# Side-chain changes in a nanobody against a Cryptosporangium crystallin domain protein

The target is the Streptomyces killer toxin-like beta/gamma crystallin domain-containing protein of Cryptosporangium arvum, possibly just one domain of it. The site combines strands and loops, and the binder is a 125-residue nanobody.

Target sequence: MSRKFHGGRNGMRKPTTVALTIVAMALAVLGWQSPALAVNEVACGTRTDLAKAWDVSGTHCYANAGAMSINLTNVTRLCAGNNVVSWTVWPTATSATQLRQNRWQCNYDVRFVKATRVSIS

Starting nanobody: DVQLVESGGGLVQPGGSLRLSCAASGRTSSLIITGWFRQAPGKAREFVVAIDYDGDTSDAVSLEGRFTISRDNAKNTVYLQINSLRPEDTAVYYCASVRRSYYVSIIDESEYNYWGQGTLVTVSS

The predicted pose of the binder on its target:
Amino acid sequence: MSRKFHGGRNGMRKPTTVALTIVAMALAVLGWQSPALAVNEVACGTRTDLAKAWDVSGTHCYANAGAMSINLTNVTRLCAGNNVVSWTVWPTATSATQLRQNRWQCNYDVRFVKATRVSIS
Amino acid sequence: DVQLVESGGGLVQPGGSLRLSCAASGRTSSLIITGWFRQAPGKAREFVVAIDYDGDTSDAVSLEGRFTISRDNAKNTVYLQINSLRPEDTAVYYCASVRRSYYVSIIDESEYNYWGQGTLVTVSS
């Protein structure tokens, strides 16, 4: 039995077919939110210890151990922050390589067409 | 071809604040990072904080955010604001800069090409 909540009709408030649709979507979303054992993108904010990438759209910061698929274009700078980081980077549209960084290492003036994965150990 | 001159050191009481300045002259357009290191008596020189040419900063986590770096491009000057000073902050503070490079380990003093003479900060206990 679920706890009391509420049930019933699920403690939602709402009224109508729309409310039921929302509940179904929320449950599906919860299933998709299983803990990812992966890096996540975060706001850079005032943090200086994050893994950080600069591409055509601006700056991107990453946190937590694991890995994440990314889609960065025209990458010009990569910094590890307080992390050991590996990036899958593409010097050309068809050739990928791994760029590894130790803590507080930066690579300036790189010219990667794209970056497709970040891994933090 | 680059000279760095620190100023603003002195004697302060615990809990006080101080702002250090690092004025750069010469071929400063070649610099990508300017930072601050400090050396307490009898200790190795250690990284404090740095700022790069577009304003991104890196700071030593152990300093608990008490050290803030900023830059005034019009004056070619980098500042270090030190708040909540403690006796253990007593040290000679050095400004240093990195010439444009493909790789930089920001906290590694051996990466820094240009150094000022240092300015002494004393926090009386």

Numbering runs sequentially along each chain, without an antibody scheme. The target's strands contribute Lys52, Trp54, Arg77 and Gln105 through Tyr108, while its loops contribute Thr48, Asn82, Arg103, Trp104 and Asp109. All structures here are predicted, and the binding outcomes are computed from them, not measured. Each trial alters the current lead, meaning the best design so far, and is compared with it.

Trial 1. I106V lowers predicted affinity. Ile106, in the binder's CDR3 loop, forms a backbone hydrogen bond with target Trp104 and rests against target Cys106. Valine has the same backbone but one carbon fewer in its side chain, so it may fill the space less well. The variant cannot be placed reliably on the target, and isoleucine stays.

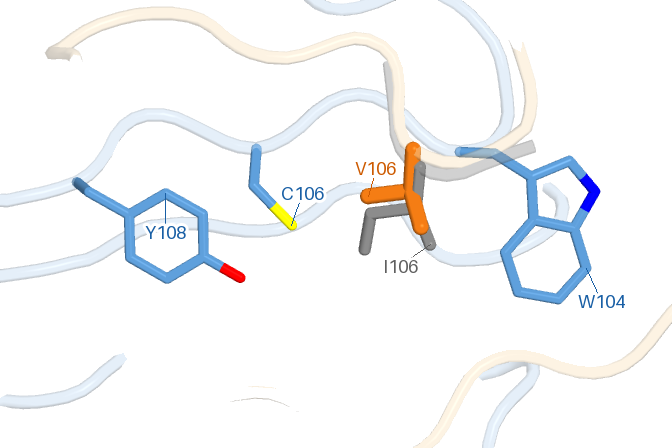
I106V near target Trp104, Cys106 and Tyr108, with the old side chain in gray, the new one in orange and target residues in blue. Dashes in these pictures mark polar contacts in a single prediction; the text goes by what most predictions agree on, which may be fewer bonds.

Trial 2. D56S gives a much poorer predicted binder. Asp56 in CDR2 forms a salt bridge with target Lys52 and lies against both that lysine and target Trp54. Serine is short and neutral, so losing the charge pair is a likely cause, though the new complex is too uncertain to inspect.

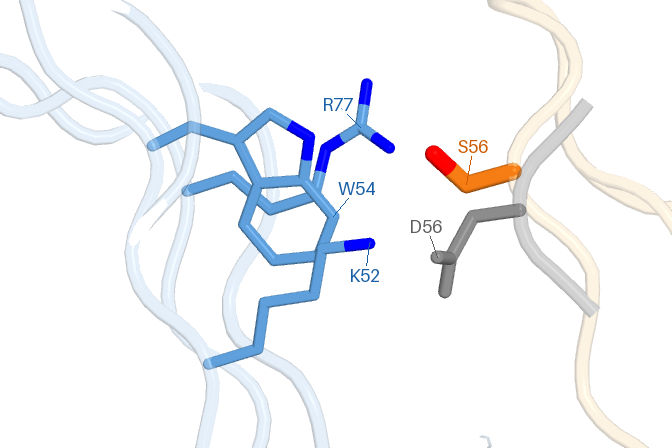
D56S with target Lys52, Trp54 and Arg77.

Trial 3. With S101G, the nanobody is predicted to bind far more weakly. Ser101 in CDR3 only grazes target Tyr108, so its contacts do not explain the drop, and no dependable binding arrangement emerges. Glycine may make the loop too flexible to hold its shape.

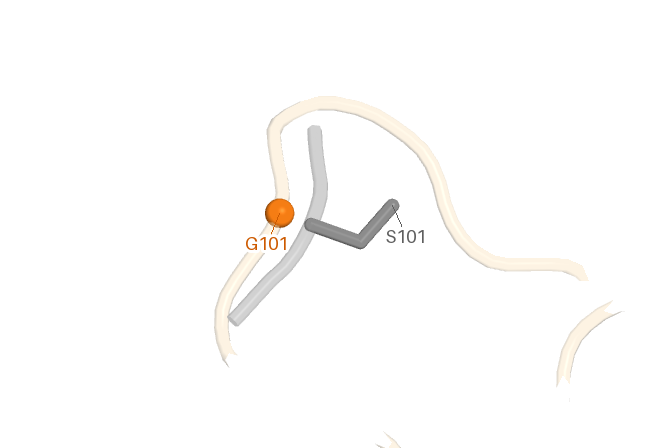
The S101G change in the binder.

Trial 4. Y53F leaves predicted affinity about the same. Tyr53 in CDR2 hydrogen-bonds to target Arg77 and leans on target Arg77 and Tyr108. Phenylalanine keeps the ring contacts without the hydrogen bond, which suggests that the hydroxyl adds little. Binder Asp56 also loses its close packing with target Lys52. The change is not kept.

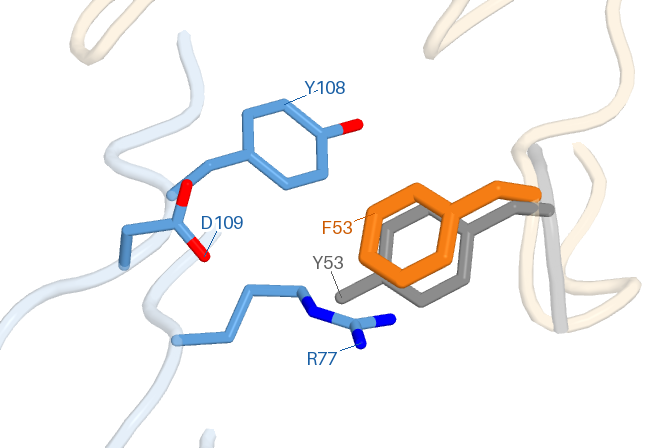
Y53F beside target Arg77, Tyr108 and Asp109.

Trial 5. D56W+V104F sharply lowers predicted affinity. Tryptophan removes the binder's charge partner for target Lys52. Phenylalanine enlarges CDR3's Val104, which pairs with the backbone of target Cys106 and touches target Tyr108. Lost charge or crowding could be responsible, but there is no trustworthy model of the complex, and the two effects cannot be separated.

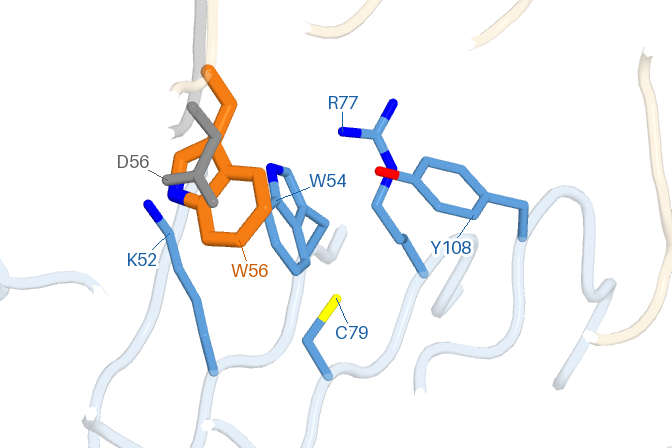
D56W with target Lys52, Trp54, Arg77, Cys79 and Tyr108.

Trial 6. Y53K makes a far poorer predicted binder. It replaces the binder's ring beside target Arg77 and Tyr108 with a positively charged chain. Repulsion from the arginine is a plausible reason, although the variant's position on the target is unresolved. The starting design remains the current lead.

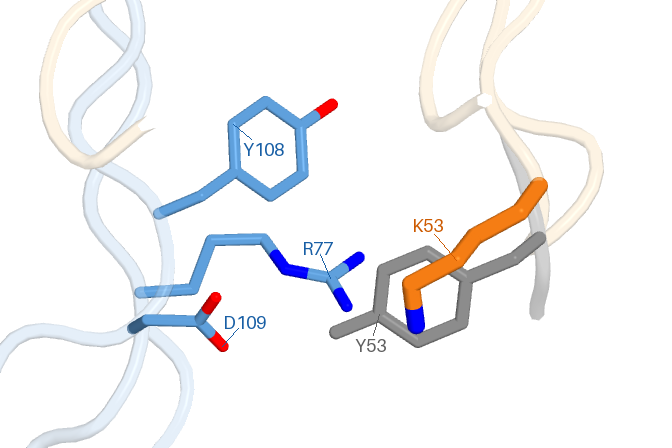
Y53K beside target Arg77, Tyr108 and Asp109.

Trial 7. After S58T, predicted affinity is much higher. This CDR2 position sits against target Trp104 as either residue, but threonine's extra methyl group may fit the indole ring more snugly. The binder's framework residue Val61 now reaches that tryptophan too. Binder Asp59 trades its hydrogen bond with target Thr48 for one involving backbone, and binder Asp56 loses packing with target Lys52 while keeping the salt bridge. This design becomes the current lead.

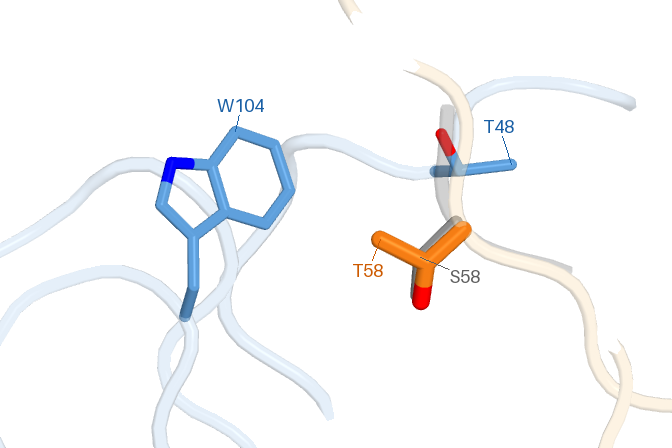
S58T with target Thr48 and Trp104.

Trial 8. I33L yields a better predicted binder. Ile33 in CDR1 rests on target Tyr108, whereas leucine only brushes it, and binder Asp52 now meets that ring. Since the changed residue makes less contact, the benefit may be indirect, perhaps from letting its neighbours settle differently. Leu33 is carried forward.

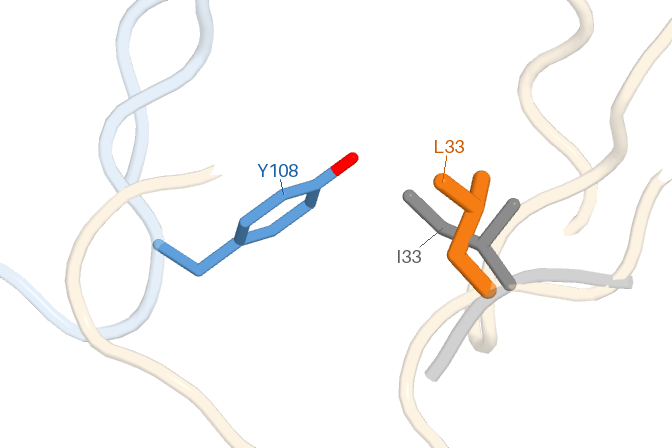
I33L next to target Tyr108.

Trial 9. The I32L+Y103V variant is predicted to bind more tightly. In CDR1, Leu32 keeps the contact that isoleucine made with target Tyr108. In CDR3, Val103 still touches target Gln105 but lacks tyrosine's hydrogen bond to it. Binder Ser105 also loses its hydrogen bond to that glutamine, and binder Asp52 and Tyr53 lose packing with target Tyr108 and Arg77, respectively. These losses do not explain the gain, and neither change can be credited alone. Both join the current lead.

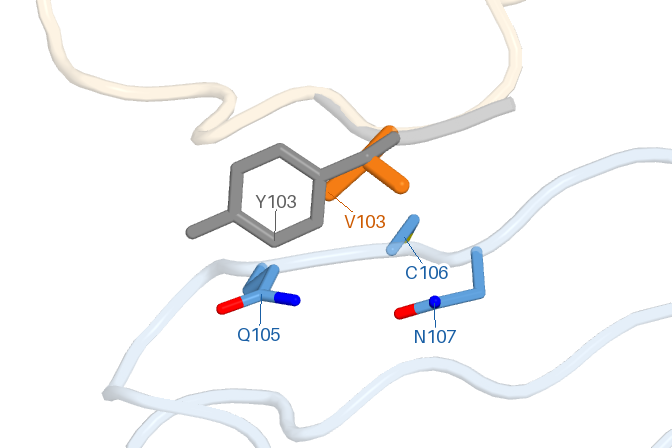
Y103V with target Gln105, Cys106 and Asn107.

Trial 10. V104S brings a large fall in predicted affinity. The binder loses valine's backbone pairing with target Cys106 and its contact with target Tyr108, and serine merely skims target Arg103, Trp104 and Gln105. The backbone bond to target Tyr108 passes from binder Tyr102 to Ser101, while binder Val61 leaves target Trp104. Valine is hydrophobic and favors an extended backbone, so it probably keeps CDR3 aligned with the target strand. It is retained.

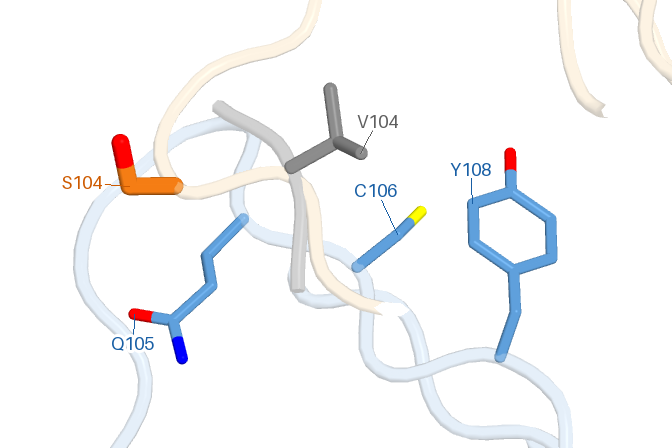
V104S with target Gln105, Cys106 and Tyr108.

Trial 11. V103F+I106P is a much poorer predicted binder. The binder's Phe103 reaches target Asn107 as well as Gln105. Its Pro106 still touches target Cys106, but the backbone pairing with target Trp104 disappears. Binder Ser105 gains a hydrogen bond to that tryptophan's backbone, while binder Val61 loses contact with the residue. Proline has no amide hydrogen to donate and is the likelier culprit, though it is not tested alone. Neither change is kept.

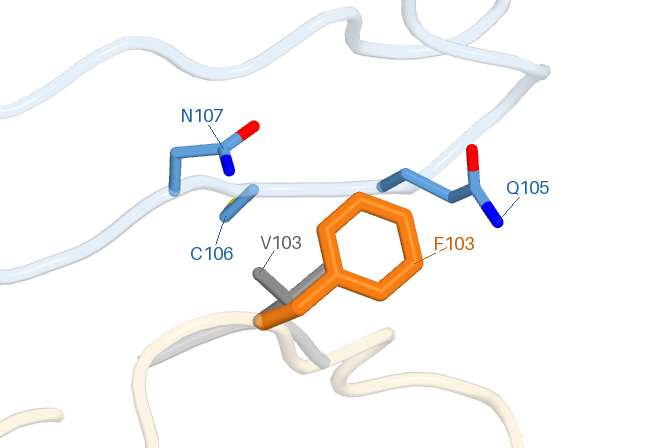
V103F near target Gln105, Cys106 and Asn107.

Trial 12. With I107F, predicted affinity is far lower. Both side chains at this CDR3 position lie against target Trp104, and binder Asp59 even gains a hydrogen bond to target Thr48. The contacts leave the result unexplained, though a large, flat ring may fit less comfortably here. Isoleucine stays.

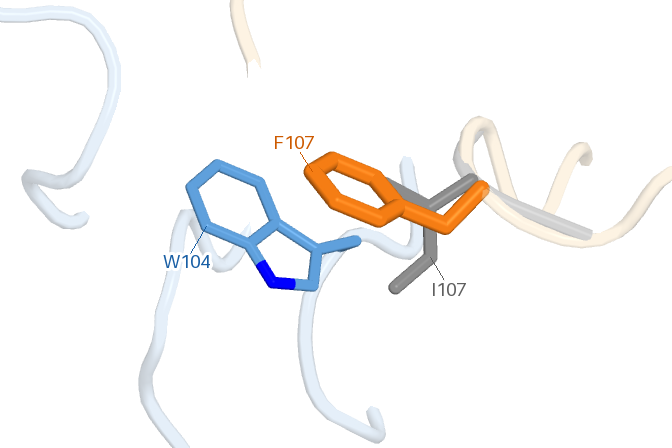
I107F beside target Trp104.

Trial 13. The T58I+Y102F variant is predicted to bind much more weakly. Binder Ile58 still meets target Trp104, and Phe102 in CDR3 preserves the backbone bond to target Tyr108 and the contact with target Asp109. However, binder Asp56 switches its salt bridge from target Lys52 to Arg77, and binder Asp59 and Val61 gain contacts with target Thr48 and Asp49, respectively. This hints at an unfavorable shift around CDR2, but either change could be responsible. Both are dropped.

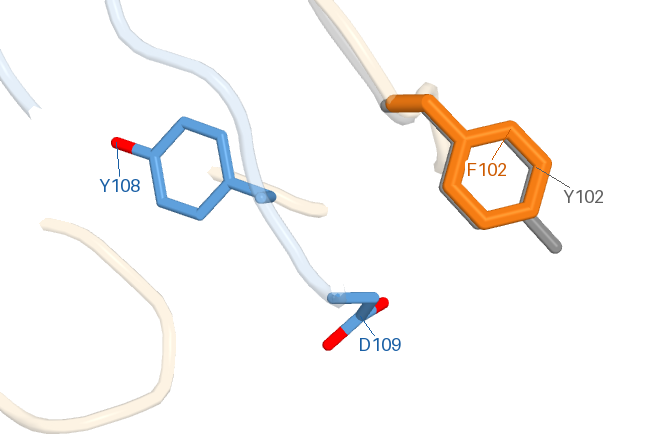
Y102F with target Tyr108 and Asp109.

Trial 14. Y53L makes little difference to predicted affinity. The binder gives up tyrosine's hydrogen bond to target Arg77 and its contact with target Tyr108, and leucine finds no lasting partner. Binder Val61 also slips off target Trp104. The aromatic ring thus appears dispensable, but the current lead is unchanged.

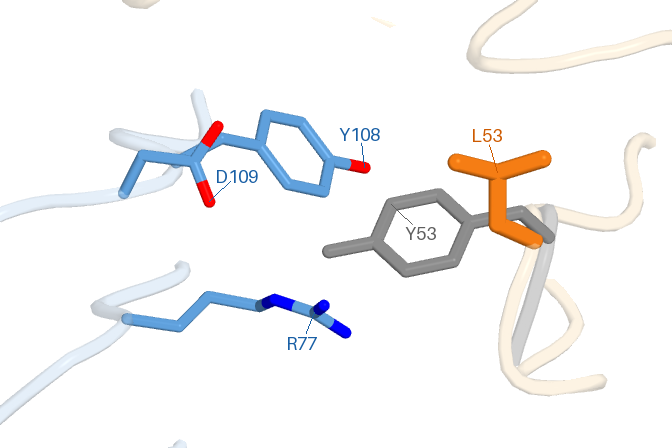
Y53L near target Arg77, Tyr108 and Asp109.

Trial 15. D56Q produces a poorer predicted binder. Glutamine stays against target Trp54 but offers target Lys52 a neutral hydrogen bond in place of a salt bridge. New contacts from binder Asp52 to target Tyr108 and from binder Val103 to target Asn107 do not make up the difference. Together with the serine result, this suggests that the negative charge matters, and aspartate remains.

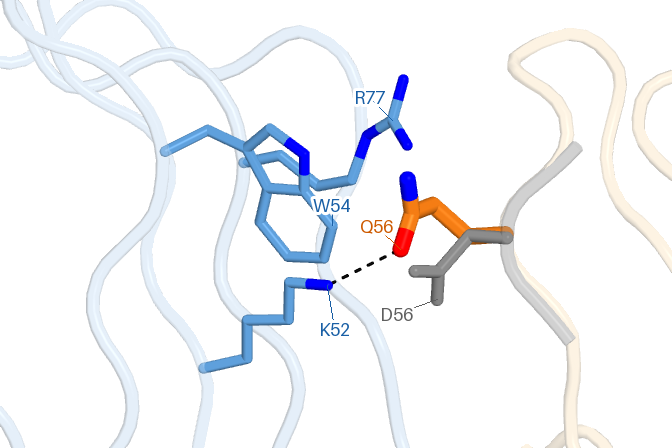
D56Q with target Lys52, Trp54 and Arg77.

Trial 16. S105V raises predicted affinity. Ser105 in CDR3 hardly reaches target Trp104 and Gln105, whereas valine nestles against both. The added nonpolar surface probably helps, and valine's branched side chain may also steady the strand between binder Val104 and Ile106, which pair with the target backbone. This design becomes the current lead.

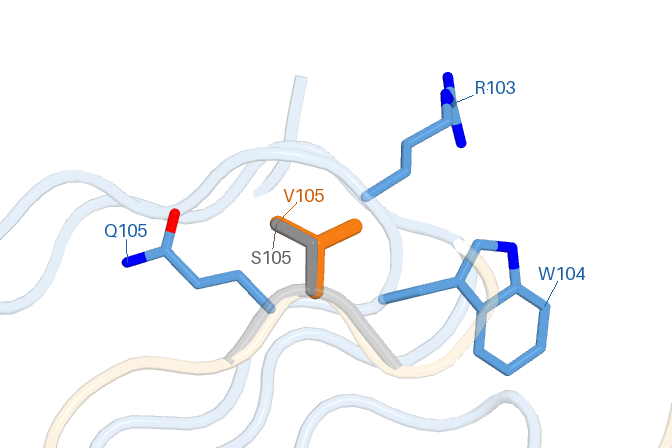
S105V with target Arg103, Trp104 and Gln105.

Trial 17. Y53F, now made in the updated lead, leaves predicted affinity essentially level. The binder's phenylalanine lies against target Arg77 and Tyr108 without tyrosine's hydrogen bond to the arginine. As in trial 4, that bond seems to be worth little, and the change is not adopted.

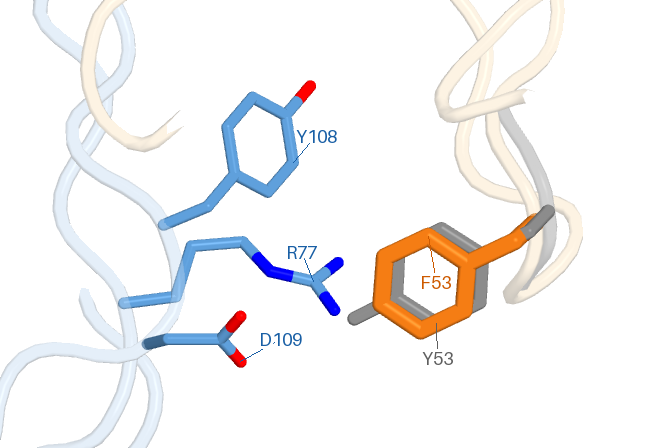
Y53F with target Arg77, Tyr108 and Asp109.

Trial 18. With Y53S, the nanobody is predicted to bind about as tightly as before. Serine loses tyrosine's contacts with target Arg77 and Tyr108 and makes no consistent ones of its own. Aromatic, aliphatic and small polar residues are all tolerated here, which supports charge as the reason lysine fared badly. The binder keeps Tyr53.

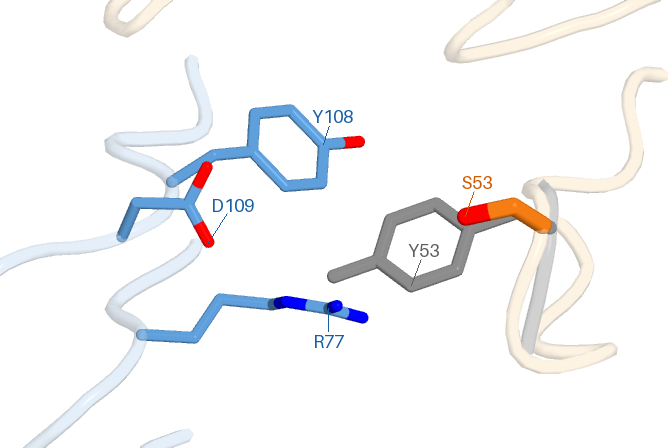
Y53S near target Arg77, Tyr108 and Asp109.

The best design overall comes from trial 16 and carries I32L+I33L+S58T+Y103V+S105V. Its predicted affinity is much higher than that of the starting nanobody, and its interface is modelled with confidence.

Final nanobody: DVQLVESGGGLVQPGGSLRLSCAASGRTSSLLLTGWFRQAPGKAREFVVAIDYDGDTTDAVSLEGRFTISRDNAKNTVYLQINSLRPEDTAVYYCASVRRSYVVVIIDESEYNYWGQGTLVTVSS

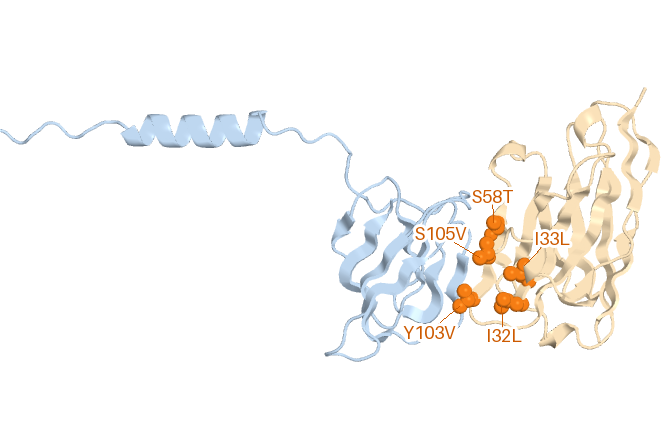
The whole final complex, with the target in pale blue, the binder in pale orange and the side chains that differ from the start as orange spheres.

The predictions favor a binder whose CDR3 lies along the target as an extra strand, with binder Tyr102, Val104 and Ile106 bonding to the backbones of target Tyr108, Cys106 and Trp104, respectively. Branched hydrophobic side chains suit this stretch of the binder: valine at 104 and 105, and isoleucine at 106 and 107. Around target Trp104, they favor threonine at binder position 58, with Val61 alongside. Near target Tyr108, they favor leucine at binder position 33, while the binder's Leu32 and Val103 are supported only as a pair.

The target's Lys52 and Arg77 are met by an acidic CDR2, with binder Asp56 facing the lysine and Asp52 and Asp54, neither of them varied, facing the arginine. Binder position 53 accepts a range of neutral side chains. In the binder, the predictions argue against a positive charge at 53, loss of the negative charge at 56, glycine at 101, serine at 104, a shorter side chain or probably proline at 106, and a bulky ring at 107.